The site on this DNA-packaging protein from Riemerella posed a mixed chemical problem. Greasy side chains lay among acids, bases and small polar groups, so an antibody Fv had to cover the nonpolar surface without stranding the charges beside it.

Target sequence: MRISKQLKEKLRPDKIKSALCLELDISRSTLNRWLSKENDKIANLIVIDAINKITGLTQEEIFEKKQK

Starting Fv: VH: QVKLVESGGGVVQPGRSLRLSCEASGFTSDYYIIHWVRQAPGKGLEWVAVISGAEDRTYYADSVKGRFTISRDNSKNTVFMQMDSLRAEDTAVYYCHRFRRFDDDPLSYWGQGTLVTVSS VL: DIQMTQSPSTLSASVGDRVTITCRASQSILIWVAWYQQKAGKAPKLLIYKASSLFSGVPSRFSGSGSETDFTLTISSLQPDDVATYYCQQVNSYPLTFGQGTKVEIK

Backbone model:
Amino acid sequence: MRISKQLKEKLRPDKIKSALCLELDISRSTLNRWLSKENDKIANLIVIDAINKITGLTQEEIFEKKQK
Amino acid sequence: QVKLVESGGGVVQPGRSLRLSCEASGFTSDYYIIHWVRQAPGKGLEWVAVISGAEDRTYYADSVKGRFTISRDNSKNTVFMQMDSLRAEDTAVYYCHRFRRFDDDPLSYWGQGTLVTVSS
Amino acid sequence: DIQMTQSPSTLSASVGDRVTITCRASQSILIWVAWYQQKAGKAPKLLIYKASSLFSGVPSRFSGSGSETDFTLTISSLQPDDVATYYCQQVNSYPLTFGQGTKVEIK
Repeated sequence: MRISKQLKEKLRPDKIKSALCLELDISRSTLNRWLSKENDKIANLIVIDAINKITGLTQEEIFEKKQK
Repeated sequence: QVKLVESGGGVVQPGRSLRLSCEASGFTSDYYIIHWVRQAPGKGLEWVAVISGAEDRTYYADSVKGRFTISRDNSKNTVFMQMDSLRAEDTAVYYCHRFRRFDDDPLSYWGQGTLVTVSS
Repeated sequence: DIQMTQSPSTLSASVGDRVTITCRASQSILIWVAWYQQKAGKAPKLLIYKASSLFSGVPSRFSGSGSETDFTLTISSLQPDDVATYYCQQVNSYPLTFGQGTKVEIK
């Protein structure tokens, strides 16, 4: 399971990453690891809800579509 | 190091109110997440409520929803739980618990608990 | 709400025995389970988080395994200091429900 380019772009600003870490109570190190190589950890309803609140992205927009 | 101390427990009659405090020290952020967990005498652990996030979002177990309210005062490094309309089944030791449940470093800290007894 | 069914309720074993406690979630919680030890009159202590990660300061005889719905806490060689009640907790979604507990005793 891979995260979309759209999510990567929405999370590029440091302030957005910091807001998400505060919402989920995780370290920046943990978030960066989830984004780089542990994308399956993002597939949790609380995490998806937090991403939606912070970025506006829907569940369908968070993950890469299966076309490649 | 992080330390949590609960206070405000006591003996009260049904229908009355009580306010618990969880005073924290050693935290580096004003928006740390605190859970309340209770344990009735001789019984298991029950998750009660949480205050979390930058907007002090709160969630409650159905057994206390509408009667218990969590708030935070960062100037005192304290999380409060206001308990209204107390019932006999609310009798328990109440713990506050710091826990980063999704993080690689869970930073689990428990207070020693404060006893609430609801009895005529 | 997610139910956590813990078994057995009470377990009696000898020093040195391998002890296994199980916890089953009513729906998938991926790896989001924590295990706690509680001795009489004291606050709980975290043992295991993320199903299999050992918390700092916990003896290596404790281990956790499982994913999705079925989880196990194992004590490889029971010691007298391990007499306590053990709880699992799902930490996937609110409310963060606990199992009923397992009281471990020495014969």

All structures and outcomes here were computed, with each swap's effect inferred from a modelled interface and never measured. Binder residues are marked HC (heavy chain) or LC (light chain) and numbered sequentially along each; unmarked residues are the target's.

In the starting model, HC R57 paired with E23 and HC R98 and HC R100 with D25. HC F102 lay against W34, N44 and I46, while HC D103 and HC D104 reached S27, T30 and R33. The light chain met K41, N44 and I46.

With HC Y32K + LC L30I, predicted engagement with the target intensified. In CDR-L1, isoleucine settled against A43, which leucine had only grazed. In CDR-H1, lysine brushed D25 where tyrosine had made no lasting contact, perhaps adding attraction to that acid. Either swap could have been responsible, and both were kept.

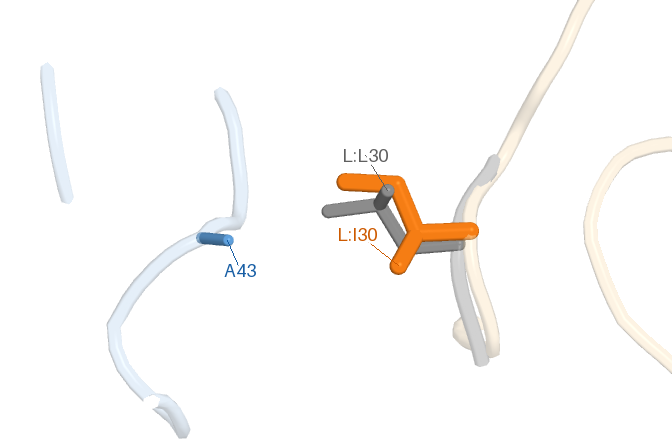
LC L30I beside A43, with the old binder laid onto the new pose; close-ups show old side chains in gray, new ones in orange and target residues in blue. The close-ups each come from a single predicted structure, whose polar contacts are dashed; the text counts only contacts that most of the models share.

The HC K32R + HC D104L change seemed to hurt badly, leaving no reliable predicted pose. Arginine preserved the charge near D25, but leucine could replace neither the hydrogen bond from the HC D104 side chain to T30 nor its salt bridge with R33. That made it the likelier culprit. The pair was dropped.

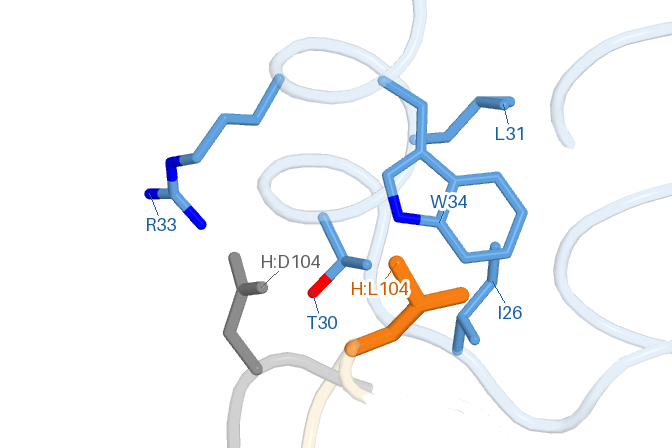
HC D104L laid onto the earlier pose, near T30, R33 and W34.

HC R57W + HC F102Q + LC W32V was predicted to be very unfavorable for binding. The model could not place this design with confidence. It had given up the salt bridge to E23, the phenyl ring against L24, W34, I46 and V47, and the tryptophan that lay on N44 and hydrogen-bonded to the A43 backbone. No single swap could be blamed, and none was kept.

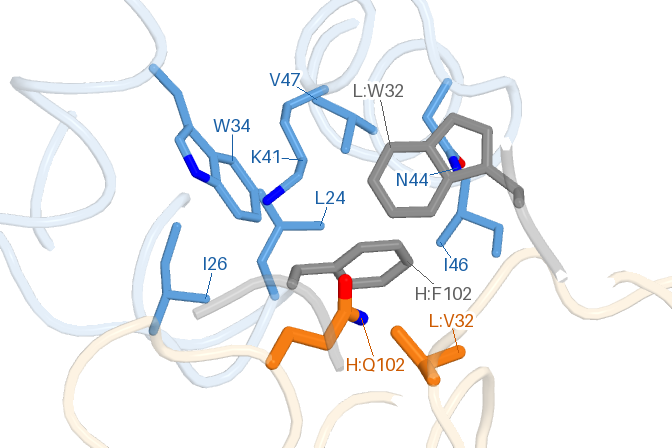
HC F102Q and LC W32V with W34, K41, N44 and I46.

Engagement likely strengthened in the modelled HC I33Q + HC S52M design, which became the best design so far. Isoleucine had rested on L24 and D25; glutamine stayed against D25 and added hydrogen bonding, including to the E23 backbone. In CDR-H2, methionine lay along E23, which serine had scarcely reached. An amide plausibly suited the exposed backbone, though the longer methionine may also have contributed.

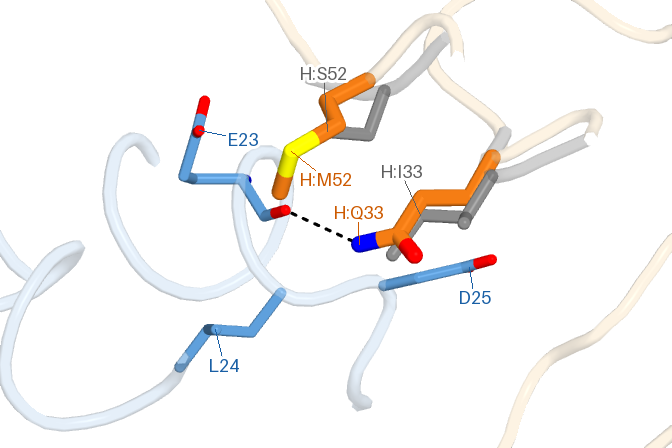
HC I33Q and HC S52M beside E23, L24 and D25.

The HC F102I + LC I30E + LC S93R change appeared to do serious harm in the prediction, with no dependable pose. It traded the flat ring by W34 for a branched side chain and put charges where the light chain had touched nonpolar A43 and L45. Any of these might have spoiled the fit, and all were discarded.

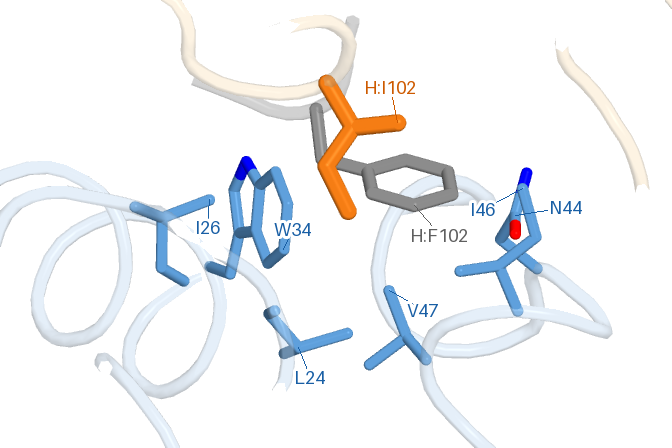
HC F102I among L24, W34, I46 and V47.

LC N92D + LC L96F was computed to be strongly unfavorable and was rejected. In CDR-L3, asparagine had hydrogen-bonded with the backbone of L45 and I46, whereas aspartate bonded to N44 instead. Phenylalanine pressed on I46 more than leucine had, but LC I30 left A43 and LC V91 lost its backbone bond to N44. Losing the amide's donor, adding bulk, or both may have shifted the loop.

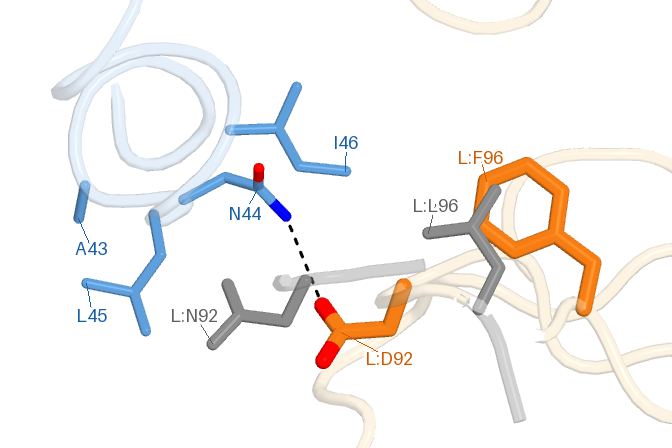
LC N92D and LC L96F along A43, N44, L45 and I46.

Predicted engagement faded with HC R100L + LC I30V + LC S93K, so these swaps were left behind. Leucine still touched D25 but offered the acid no positive charge, the shorter valine only skimmed A43, and lysine lay on L45 as serine had. Elsewhere, HC F102 slipped from L24 toward I26, and HC D104 lost its hydrogen bonds to T30.

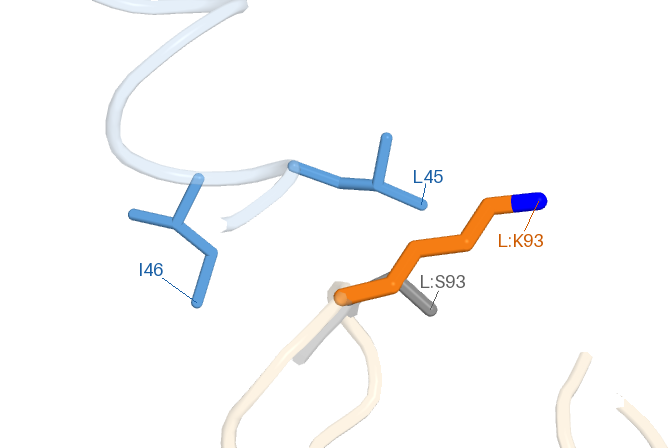
LC S93K next to L45 and I46.

The LC V91Y change seemed to help predicted binding and joined the best design so far. Both residues made the same hydrogen bond from their backbone to N44, so the contacts did not explain the gain.

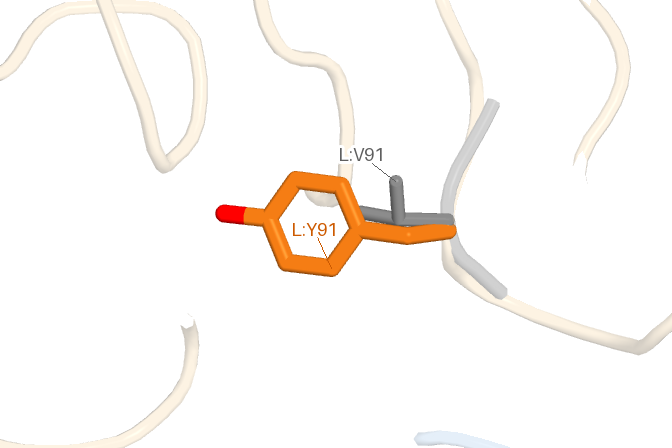
LC V91Y, with no target residue near enough to be drawn.

HC G53N + LC L96W was markedly unfavorable for modelled binding and was not retained. Asparagine leaned on L22 where glycine had skimmed L22 and E23, while tryptophan, like leucine, hardly met I46. Hydrogen bonds from the HC A54 backbone to E23 and from HC Y59 to D49 disappeared, suggesting that the added bulk had displaced CDR-H2.

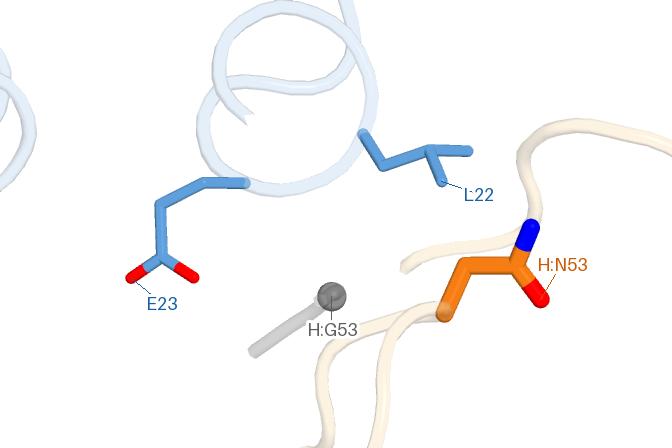
HC G53N beside L22 and E23.

With HC F102G alone, predicted engagement fell sharply, and phenylalanine stayed. Its ring, in CDR-H3, had lain against L24, W34, N44, I46 and V47; glycine merely brushed I26. HC R101 moved onto I46, and HC D103 came near the like-charged E38. The ring evidently covered this largely hydrophobic patch and probably steadied the loop too.

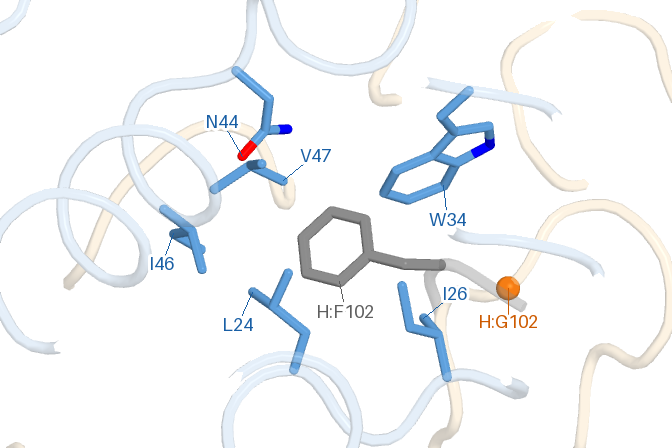
HC F102G facing L24, I26, W34, I46 and V47.

The LC Y91N + LC Y94I change seemed to do little to predicted binding and was not adopted. Asparagine kept the backbone bond to N44, and isoleucine took over tyrosine's contact with I46. Although LC W32 and LC N92 each gave up some hydrogen bonding to the target backbone, neither tyrosine ring appeared essential.

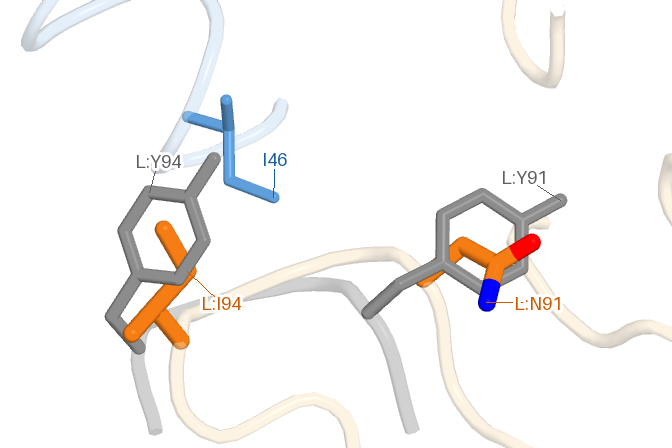
LC Y91N and LC Y94I, with I46.

LC S93N + LC Y94K + LC L96K was predicted to be unfavorable and was set aside. Asparagine sat more loosely on L45 than serine had, the lysine replacing tyrosine still lay on I46, and the other made no lasting contact. Charges probably suited this greasy surface poorly. HC D104 gained a salt bridge with K41 but lost its side-chain bond to T30.

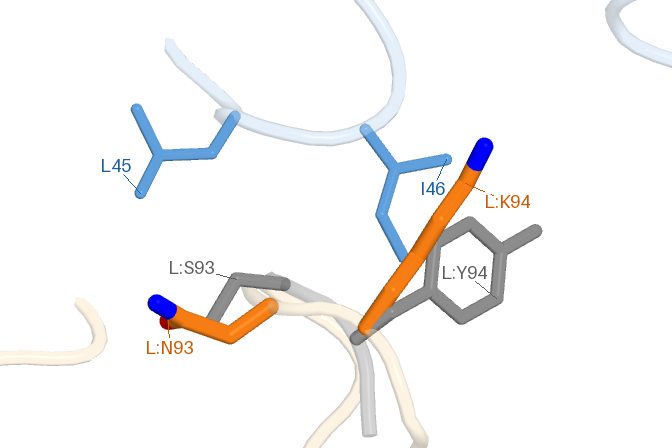
LC S93N and LC Y94K near L45 and I46.

Modelled engagement weakened with HC F102K + LC Y91E + LC Y94H, and none was carried forward. Lysine reached W34 and V47 but not the rest of the ring's patch, and HC D104 came away from T30. Glutamate preserved the backbone bond to N44 and histidine remained on I46, so the contacts pointed mainly, though not conclusively, to the lysine.

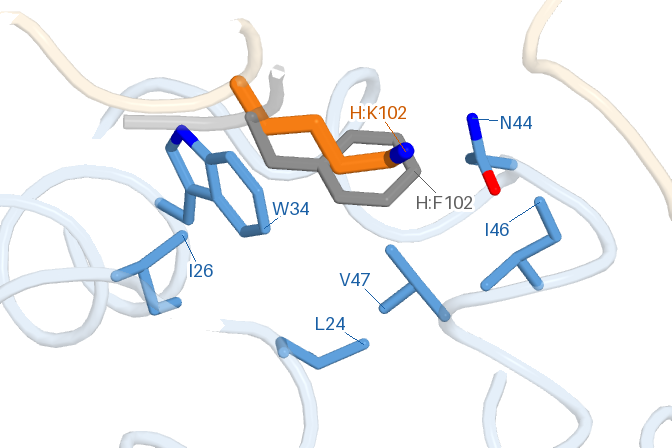
HC F102K among L24, W34, I46 and V47.

The HC F102W change seemed to hurt predicted binding greatly and was rejected. Tryptophan touched everything phenylalanine had, plus I26, yet HC D104 lost both its hydrogen bonds to T30 and its packing there. The larger ring may have pushed the neighboring part of the loop out of position.

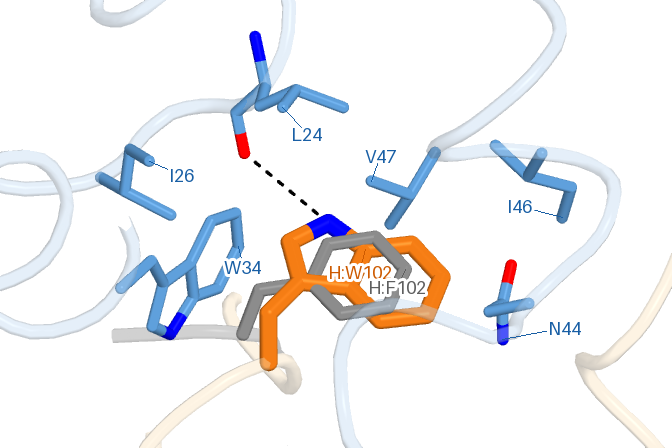
HC F102W with L24, I26, W34, I46 and V47.

HC K32Y + HC M52R was roughly neutral for computed binding, leaving the best design so far unchanged. Arginine kept methionine's contact with E23, reached A50 and formed salt bridges with E23 and D49. However, the restored tyrosine lost the light touch on D25, and HC A54 no longer bonded to E23. Gains and losses may have cancelled.

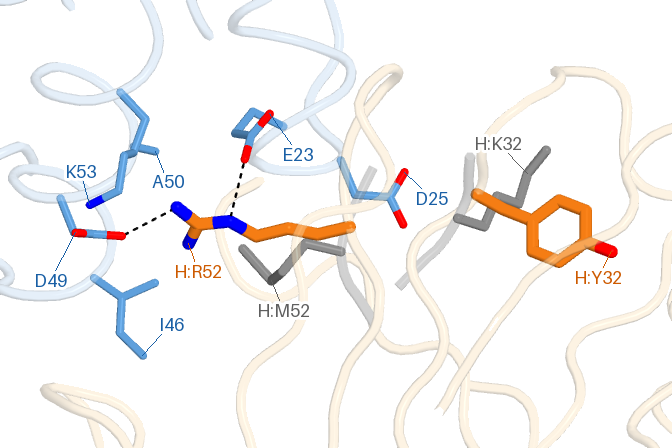
HC M52R and HC K32Y near E23, D25, D49 and A50.

Predicted engagement rose with HC S29I + HC F99W + LC S93A, and all were kept. Isoleucine, like serine, made no stable target contact, tryptophan grazed D25 as phenylalanine had, and alanine stayed on L45. A methyl group may suit that leucine better than a hydroxyl, but the unchanged contacts left the gain unexplained.

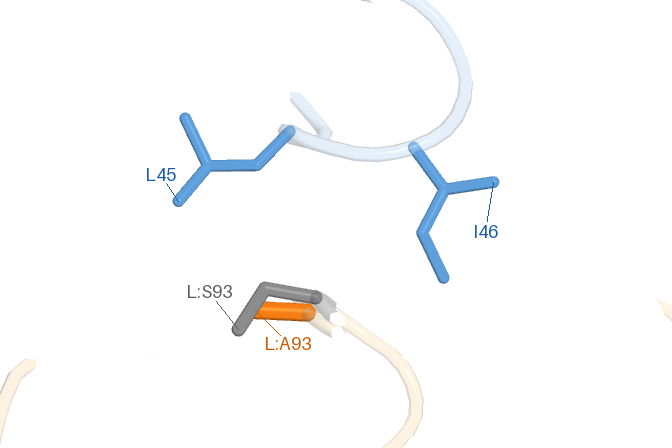
LC S93A beside L45 and I46.

That design was the best overall, with a confidently modelled interface and far better predicted binding than the start. It carried HC S29I + HC Y32K + HC I33Q + HC S52M + HC F99W and LC L30I + LC V91Y + LC S93A.

Final Fv: VH: QVKLVESGGGVVQPGRSLRLSCEASGFTIDYKQIHWVRQAPGKGLEWVAVIMGAEDRTYYADSVKGRFTISRDNSKNTVFMQMDSLRAEDTAVYYCHRWRRFDDDPLSYWGQGTLVTVSS VL: DIQMTQSPSTLSASVGDRVTITCRASQSIIIWVAWYQQKAGKAPKLLIYKASSLFSGVPSRFSGSGSETDFTLTISSLQPDDVATYYCQQYNAYPLTFGQGTKVEIK

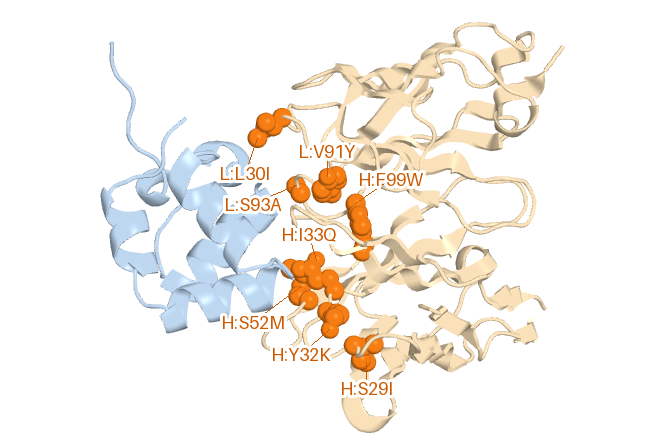
The final complex, with the target in pale blue, the binder in pale orange and side chains that differ from the start as orange spheres.

The predictions favored, above all, phenylalanine at HC 102 against L24, W34, I46 and V47, where both glycine and tryptophan did far worse. Beside it, they favored aspartates at HC 103 and HC 104 to meet S27, T30 and R33; loss of hydrogen bonding from HC D104 to T30 repeatedly accompanied poorer designs. Around E23 and D25, the best models used arginines at HC 57, HC 98 and HC 100, with glutamine at HC 33 bonding to the target backbone.

On the light chain, the predictions favored LC N92 along the L45 and I46 backbone, LC W32 by N44, and nonpolar contact from LC 30, LC 93 and LC 94 with A43, L45 and I46. Tyrosine beat valine at LC 91. Designs that put charges against this surface, or added bulk at LC 96 or HC 53, fared worse, although those swaps were only tried in combination.